Tuning a minibinder against a Lon N-terminal domain

A proline lying within a strand marked the centre of this site on the target, a Lon N-terminal domain-containing protein. A helical minibinder of 91 residues covered its ring, the nonpolar strands beside it and a nearby acidic loop. Every structure and every shift in binding described here came from computation, not experiment.

Target sequence: MSAVLHWSMAASPMFPLGSVLFPFMPIPLRVFEPRYLTMVGRLLDEDEPGFEFGVVLIERGPEAGGGDERASVGTMARLVSVAAGADGLLIVGLGTRRFTVERWIDEDPYPRAELSMLPDLEWSEELAALRAEAEAVVRRAIARVTESESGSESGSQSEDDIELSEDPGTAVWQLAAIAPLGEYDRYTLVKSTSMEDLLRRLIGLVLEAEVLWSAE

Starting binder: MTREEKIEKAKESIKELIDSEGLTNKEKLDFAKGMKNMLILAPKSEMFLEAAEIILELIEKEPADEDVKEVEKEEVVDAFKEAIEEYKKEQ

Here is the predicted structure of the unmutated complex.
Amino acid sequence: MSAVLHWSMAASPMFPLGSVLFPFMPIPLRVFEPRYLTMVGRLLDEDEPGFEFGVVLIERGPEAGGGDERASVGTMARLVSVAAGADGLLIVGLGTRRFTVERWIDEDPYPRAELSMLPDLEWSEELAALRAEAEAVVRRAIARVTESESGSESGSQSEDDIELSEDPGTAVWQLAAIAPLGEYDRYTLVKSTSMEDLLRRLIGLVLEAEVLWSAE
Amino acid sequence: MTREEKIEKAKESIKELIDSEGLTNKEKLDFAKGMKNMLILAPKSEMFLEAAEIILELIEKEPADEDVKEVEKEEVVDAFKEAIEEYKKEQ
């Protein structure tokens, strides 16, 4: 008897958010809404298996009422820790694999969906020069944004303190995560279909953003 | 079972799953680098500070292995501790 015949058809718990999660990145969340406290409770009881939930961007629409539009590509978050807070929980997730949403399920009481996992993007050494360009572009953009915002002057943590993975593929996702882009642009990055596609989109979007800052 | 006991039991199960599903020490260090970068770049947040301390505990207790040399781990941990302390000063 095949005990795992339909696990890939099982719905996953979902946490639609106003931000994009990338692979390898942390996602700290305060959980205070009753429906999402129920979701975390079921994760902790292992009624929802694997200590994981899907994250998708809320693209538009109200957070209350119907009609919101959700992204169809997202990233699975694996629960790393949970802690009690004053009115809820603090959880920390780790972005892992990306997925496409095949079908949303009616909430009970939190969103759930059937997902199709996307393959990991493959690194190739032929991309080394392109990655070096992307890193330079992103670090320059961070420096410009930090300089113009003059918000916290004492200490001086800066883009020079940003440390990337020694694994080049992981580092590309880290670069995407720290690039000073809006969430729709971040969603464009998470949809990338190859490591080269991701790098070229990253460079293009950051250069485009810099032009807008200079003109506006 | 109290809420606190449920959380503590879940932490043990989460750790067992992380260990058995193959988060390598290198992947844990990359996770820590990601959190450090968020502390450097993000607006001040108690949530980020709490999360950073959780992640530091995760990586500090792992022994070095073939994937991560002790020197590399010490450098990442030290840099992460510095970022946390700098973040606290801004409060």

The proline was target Pro26. Each design below was made by mutating the incumbent, the best binder up to that point, and was compared with it.

The first design combined Phe31→Leu, Asn37→Phe and Glu50→Trp. Binder Phe31 lay on target Met25, Pro26, Val80, Gly93 and Leu94, Asn37 hydrogen-bonded to the backbone of target Glu163, and Glu50 formed a salt bridge with target Arg30. The result was a comparable predicted binder and was not kept. Phe37 spread toward target Met25, Gln174 and Ile178, and Trp50 covered target Leu90 and Val92. Added nonpolar contact may have offset the lost polar bonds.

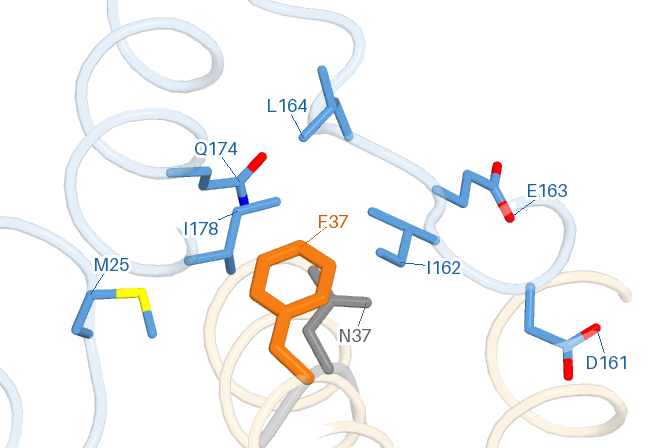
Asn37→Phe, with the old side chain gray, the new one orange, and target residues including Met25, Glu163 and Ile178 blue. Each close-up shows one of several predicted models, with close polar atoms joined by dashes; some don't hold up in repeat predictions, and the text doesn't count them.

Lys36→Glu came with Glu90→Gln. Binder Lys36 had paired with target Glu163 and bonded to the backbone of target Asp161, while Glu90 had no lasting partner. This was neither a better nor a poorer predicted binder. Glu36 only grazed target Asp161, and binder Lys33 also lost its salt bridge, suggesting that these charge pairs contributed little overall.

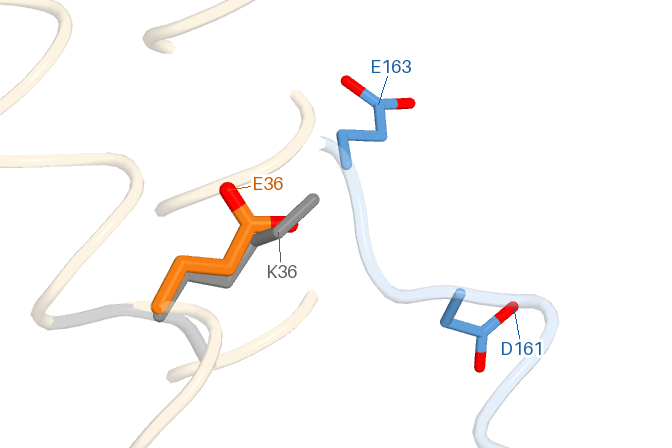
Lys36→Glu beside target Asp161 and Glu163.

Next came Glu21→Lys, Met35→Leu and Glu50→Ile. Binder Glu21 had brushed target Arg78, Met35 rested on target Pro26, and Glu50 paired with target Arg30. The design was a far poorer predicted binder. Lys21 made no stable contact, Leu35 stayed on the proline, and Ile50 touched only target Leu90. The first design had tolerated losing the same salt bridge, so that loss alone seemed an incomplete explanation.

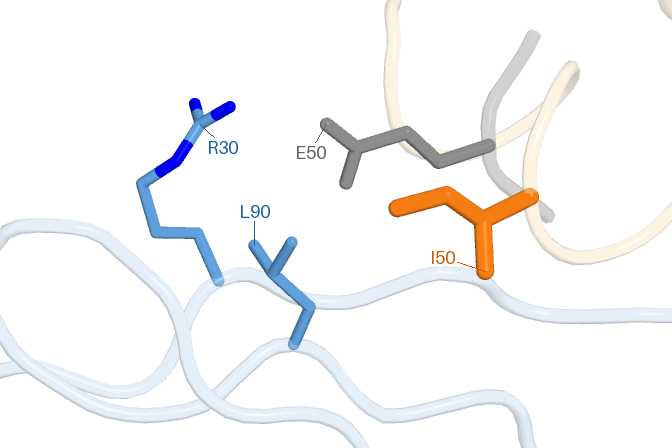
Glu50→Ile with target Arg30 and Leu90.

Leu17→Phe, Phe48→Leu and Glu90→Ala were tried together. Binder Leu17 sat against target Gly50 and Phe51, Phe48 lay on target Pro28, and Glu90 was outside the interface. They gave a better predicted binder, and all three passed into the new incumbent. Phe17 kept the leucine's partners and reached target Arg78, whereas Leu48 only skimmed target Pro28. An aromatic ring can lie well against arginine, a plausible source of the gain, although no design isolated it.

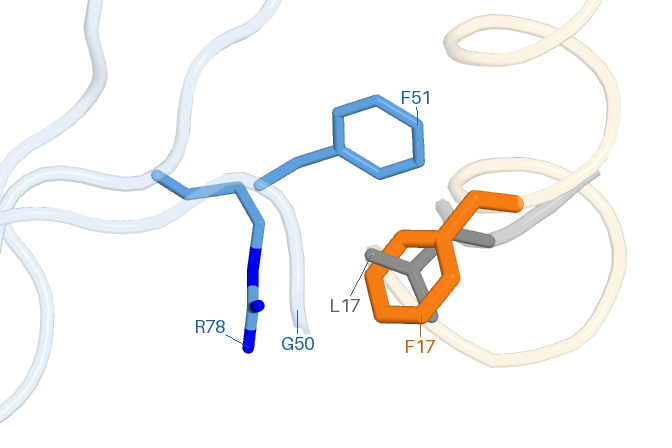
Leu17→Phe among target Gly50, Phe51 and Arg78.

Ile40→Val and Ile54→Leu followed. Binder Ile40 touched target Gln157, Asp161 and Ile162, and Ile54 lightly met target Ser81, Leu90 and Val92. An equivalent predicted binder resulted, so the incumbent stayed. Val40 exchanged target Gln157 for Ser158, and Leu54 settled on target Ser81, Ala83 and Leu90. These conservative swaps probably just redistributed the packing.

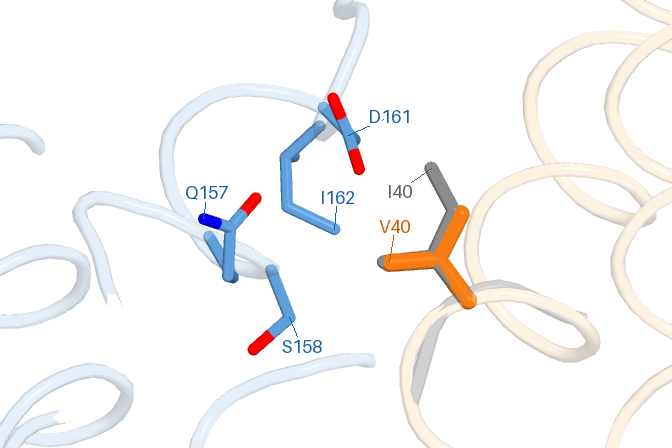
Ile40→Val near target Gln157, Ser158, Asp161 and Ile162.

Phe31→Trp was paired with Pro43→Asn. In the incumbent, Phe31 covered target Pro26, Val80, Gly93 and Leu94, while Pro43 sat in a loop without a regular target partner. The pair made a poorer predicted binder. Trp31 held only target Leu94, and binder Ile40 and Leu23 each lost contact. The indole may have been too bulky, though removing a proline could also have loosened the binder's loop.

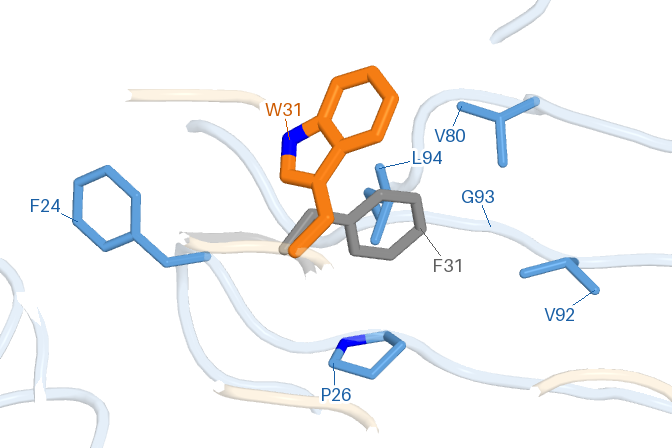
Phe31→Trp with target Pro26, Val80, Gly93 and Leu94.

Another design carried Thr24→Ser, Gly34→Asn and Ile54→Leu. Binder Thr24 was off the interface, Gly34 just reached target Met25, Pro26 and Gln174, and Ile54 skimmed the strands. It was about as good a predicted binder as the incumbent, which remained. Asn34 hydrogen-bonded to target Gln174 and the backbone of target Phe24. Polar groups must shed water to form such bonds, which may have cancelled the benefit.

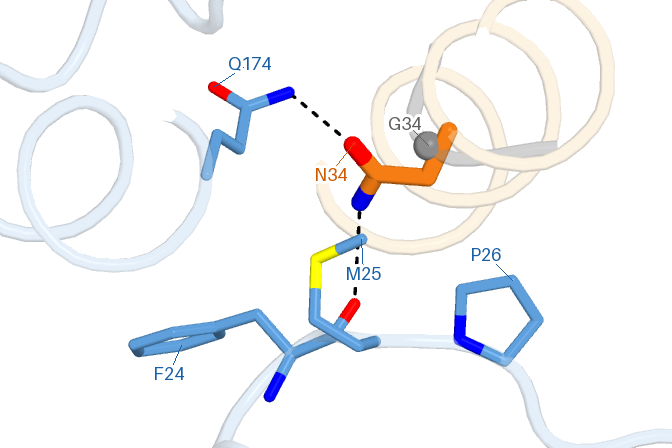
Gly34→Asn beside target Phe24, Met25, Pro26 and Gln174.

Ala10→Ile and Met35→Val altered binder residues resting on target Leu44 and Pro26, respectively. A far poorer predicted binder emerged. Both new side chains kept those partners, but binder Ile14 left target Leu79 and Val80, and binder Arg3 lost its bond to target Gly88. The larger Ile10 may have displaced the first helix, and both replacements were β-branched, a shape that helices tend to disfavor.

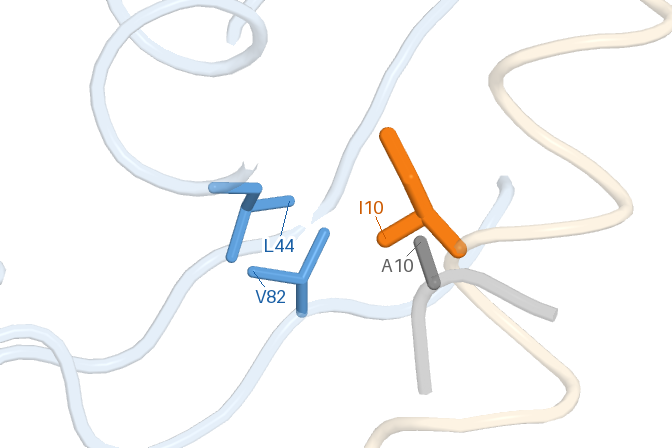
Ala10→Ile near target Leu44 and Val82, with the old binder laid onto the new pose.

Leu23→Met, Leu41→Tyr and Glu46→Trp came next. Binder Leu23 touched target Leu94, Leu41 nestled among target Ile142, Ile162 and Ile178, and Glu46 grazed target Arg30. This proved a poorer predicted binder. Met23 kept its partner, Trp46 found none, and Tyr41 added a bond to the backbone of target Ser158. The isoleucine cluster may have suited leucine better than a large, partly polar ring, but the contacts did not settle the cause.

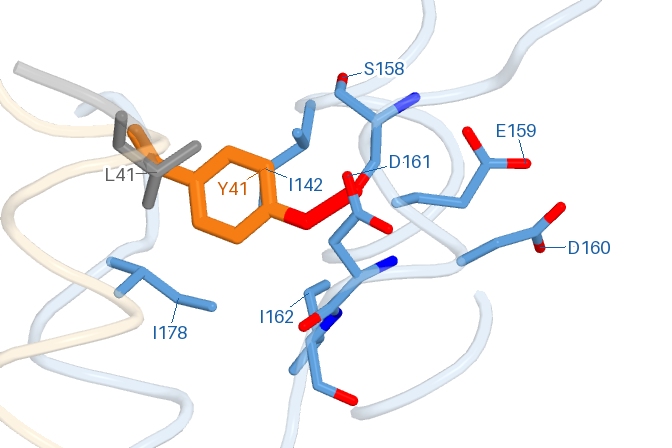
Leu41→Tyr among target Ile142, Ser158, Ile162 and Ile178.

Leu23→Ile was combined with Phe31→Leu. Both old binder residues touched target Leu94, and Phe31 also covered target Pro26, Val80 and Gly93. The combination was a better predicted binder and became the incumbent. Ile23 added target Arg78, while Leu31 retained target Pro26 and Leu94. Binder Lys11, Ile14 and Ile54 gained contact with target Val82, Ser81 and Leu90, respectively, perhaps because the helices seated more closely. Leu31 had brought no net gain with different companions in the first design, so it could not take sole credit.

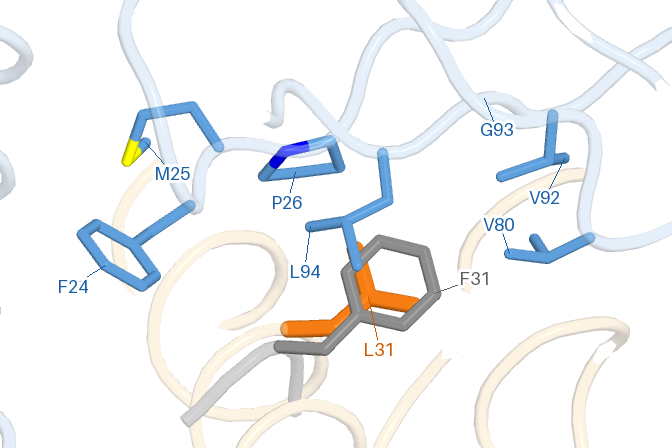
Phe31→Leu with target Pro26, Val80, Val92 and Leu94.

Glu21→Leu and Ile40→Val were then introduced. Binder Glu21 now had no consistent partner, and Ile40 lay on target Gln157, Asp161 and Ile162. The outcome was a poorer predicted binder. Leu21 reached target Val80, but binder Ile7 and Lys11 left target Val82, and binder Ala10 left target Leu44. Val40 lost target Gln157, as it had earlier without net harm, so a shifted first helix seemed the likelier cause.

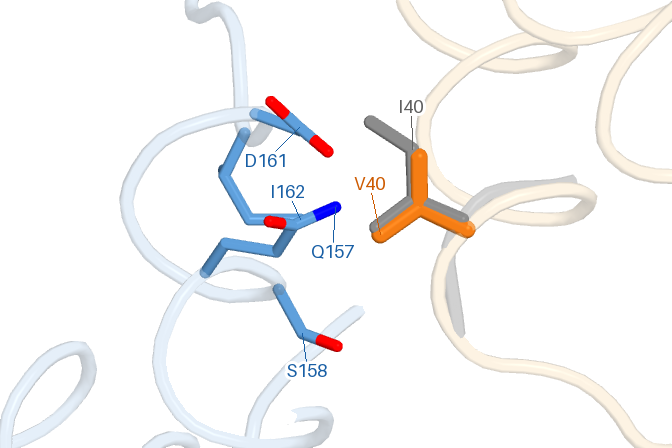
Ile40→Val alongside target Gln157, Ser158, Asp161 and Ile162.

Glu21→Leu appeared again with Leu31→Phe and Ile54→Leu. Binder Glu21 was free of the target, Leu31 touched target Pro26 and Leu94, and Ile54 touched target Leu90 and Val92. Together they yielded a poorer predicted binder. Leu21 met target Arg78, Phe31 spread widely across the strands, and Leu54 moved toward target Ser81 and Ala83. Binder Ile14 lost target Ser81, hinting that broader local contact came at a cost to the overall fit.

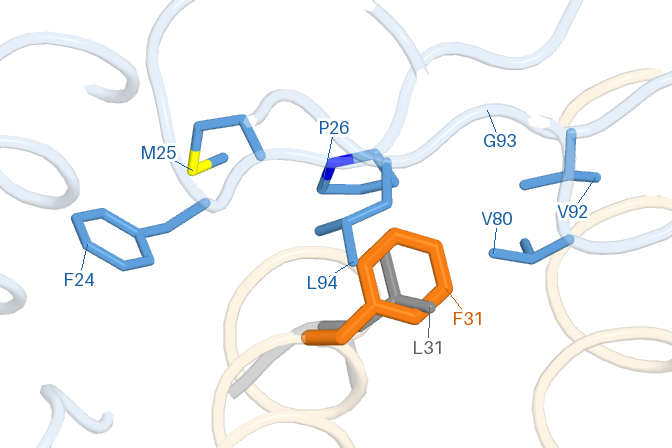
Leu31→Phe among target Met25, Pro26, Val80, Val92 and Leu94.

Glu21→Leu and Ile84→Val changed two binder residues that had no persistent hold on the target. This too was a poorer predicted binder. Val84 stayed clear, Leu21 touched target Val80, and the first helix rearranged its contacts with target Leu44 and Val82. Every design containing Leu21 had fallen behind, which cast suspicion on it, although it was never tested alone.

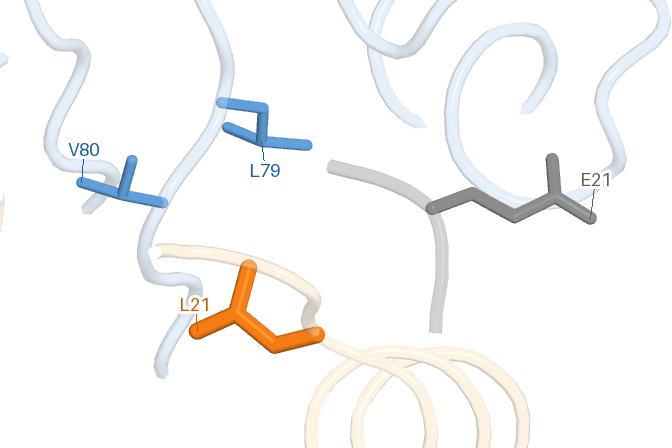
Glu21→Leu near target Leu79 and Val80, with the old binder superposed on the new pose.

Gly34→Asn was joined by Lys44→Ile and Asp67→Gly. Binder Gly34 lay lightly against target Met25, Pro26 and Gln174, and the other two sat in loops off the interface. The design was a much poorer predicted binder. Asn34 formed its earlier hydrogen bonds, while binder Ile23 lost target Leu94. Since Asn34 had once been tolerated, the loop mutations or the changed incumbent may have mattered.

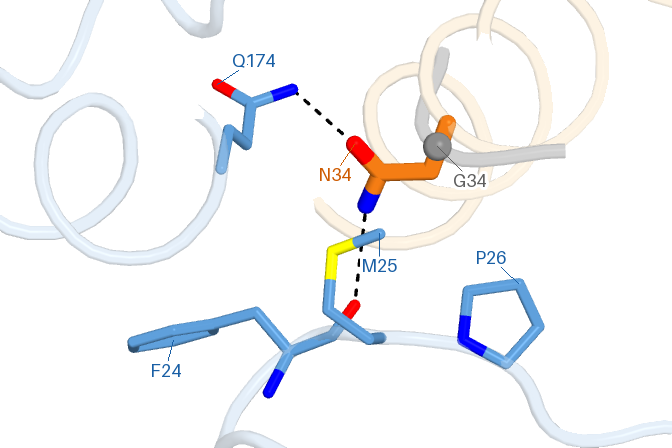
Gly34→Asn with target Phe24, Met25, Pro26 and Gln174.

Leu31→Trp, Lys33→Gln and Ile40→Ser all fell on the second helix. Binder Leu31 touched target Pro26 and Leu94, Lys33 bonded to target Glu163 and the backbone of Leu164, and Ile40 lay around target Ile162. They produced a far poorer predicted binder. Trp31 again held only target Leu94, Gln33 made glancing contacts, and Ser40 traded its packing for a backbone hydrogen bond to target Ser158. The losses probably accumulated along the helix.

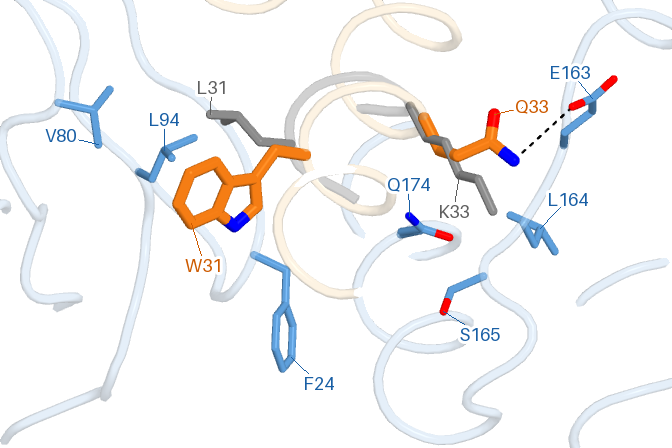
Leu31→Trp and Lys33→Gln with target Leu94, Glu163, Leu164 and Gln174.

Asn25→Asp, Gly34→Asn and Met35→Val were made together. Binder Asn25 had no regular partner, Gly34 brushed target Pro26 and its surroundings, and Met35 leaned on that proline. A poorer predicted binder followed. Asn34 made its usual bonds and Val35 stayed on the proline, but binder Leu31 lost target Leu94. Reshaping two adjacent positions may have disturbed how the helix sat.

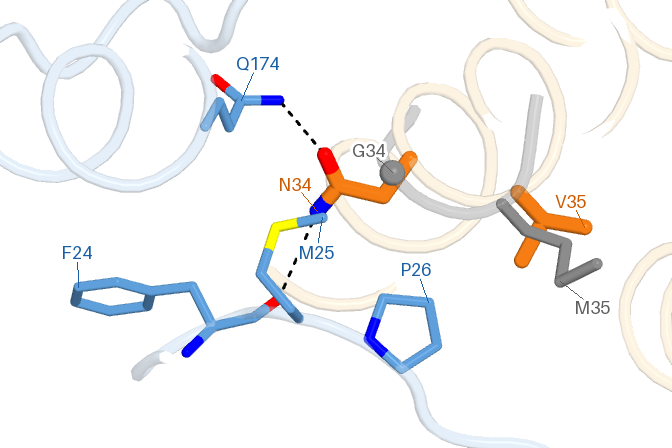
Gly34→Asn and Met35→Val beside target Phe24, Met25, Pro26 and Gln174.

Ile14→Val was tried with Leu39→Ile and Glu72→Tyr. Binder Ile14 touched target Phe51, Leu79, Val80 and Ser81, Leu39 grazed target Gln157, and Glu72 lay near the like charge of target Glu166. Compared with the incumbent, it was a poorer predicted binder. Val14 gained target Val82 but lost Phe51 and Ser81, Ile39 changed little, and Tyr72 found no partner. Shortening residue 14 may have cost more than relieving the repulsion returned.

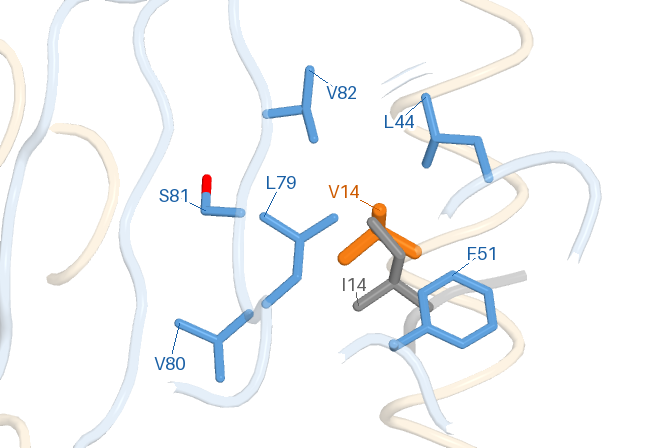
Ile14→Val among target Phe51, Leu79, Val80, Ser81 and Val82.

The best design overall was the tenth, carrying Leu17→Phe, Leu23→Ile, Phe31→Leu, Phe48→Leu and Glu90→Ala. It was a far better predicted binder than the start, with a confidently modelled interface.

Final binder: MTREEKIEKAKESIKEFIDSEGITNKEKLDLAKGMKNMLILAPKSEMLLEAAEIILELIEKEPADEDVKEVEKEEVVDAFKEAIEEYKKAQ

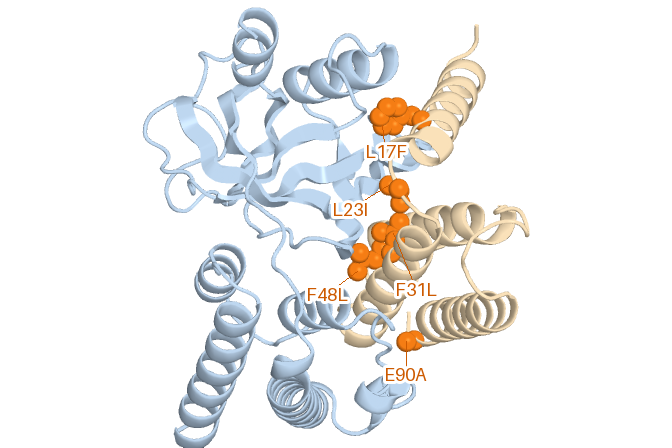
The final complex, with the target pale blue, the binder pale orange and the side chains that differ from the start as orange spheres.

The predictions favored closely fitted nonpolar side chains, although mutations always came in groups and each preference remained an inference. On the binder's first helix, they favored a small Ala10 against target Leu44, Ile14 between target Phe51 and Val80, and an aromatic Phe17 reaching target Arg78. Binder Ile23 and Leu31 together suited target Leu94, with Met35 over target Pro26. Binder Ile40 and Leu41 covered the region around target Ile162, and Met47, Ile54 and Ile55 covered the patch of target Leu90 and Val92. Salt bridges from binder Lys33, Lys36 and Glu50 were retained, but appeared more negotiable.

The predictions went against designs with tryptophan at binder position 31, leucine at 21, leucine or valine at 35, isoleucine at 10, valine at 14, serine at 40 or tyrosine at 41. Extra hydrogen bonds from Asn34 never accompanied a gain over glycine. What they favored was a side chain sized to let its neighbours stay seated on the target, even when a larger one could touch more.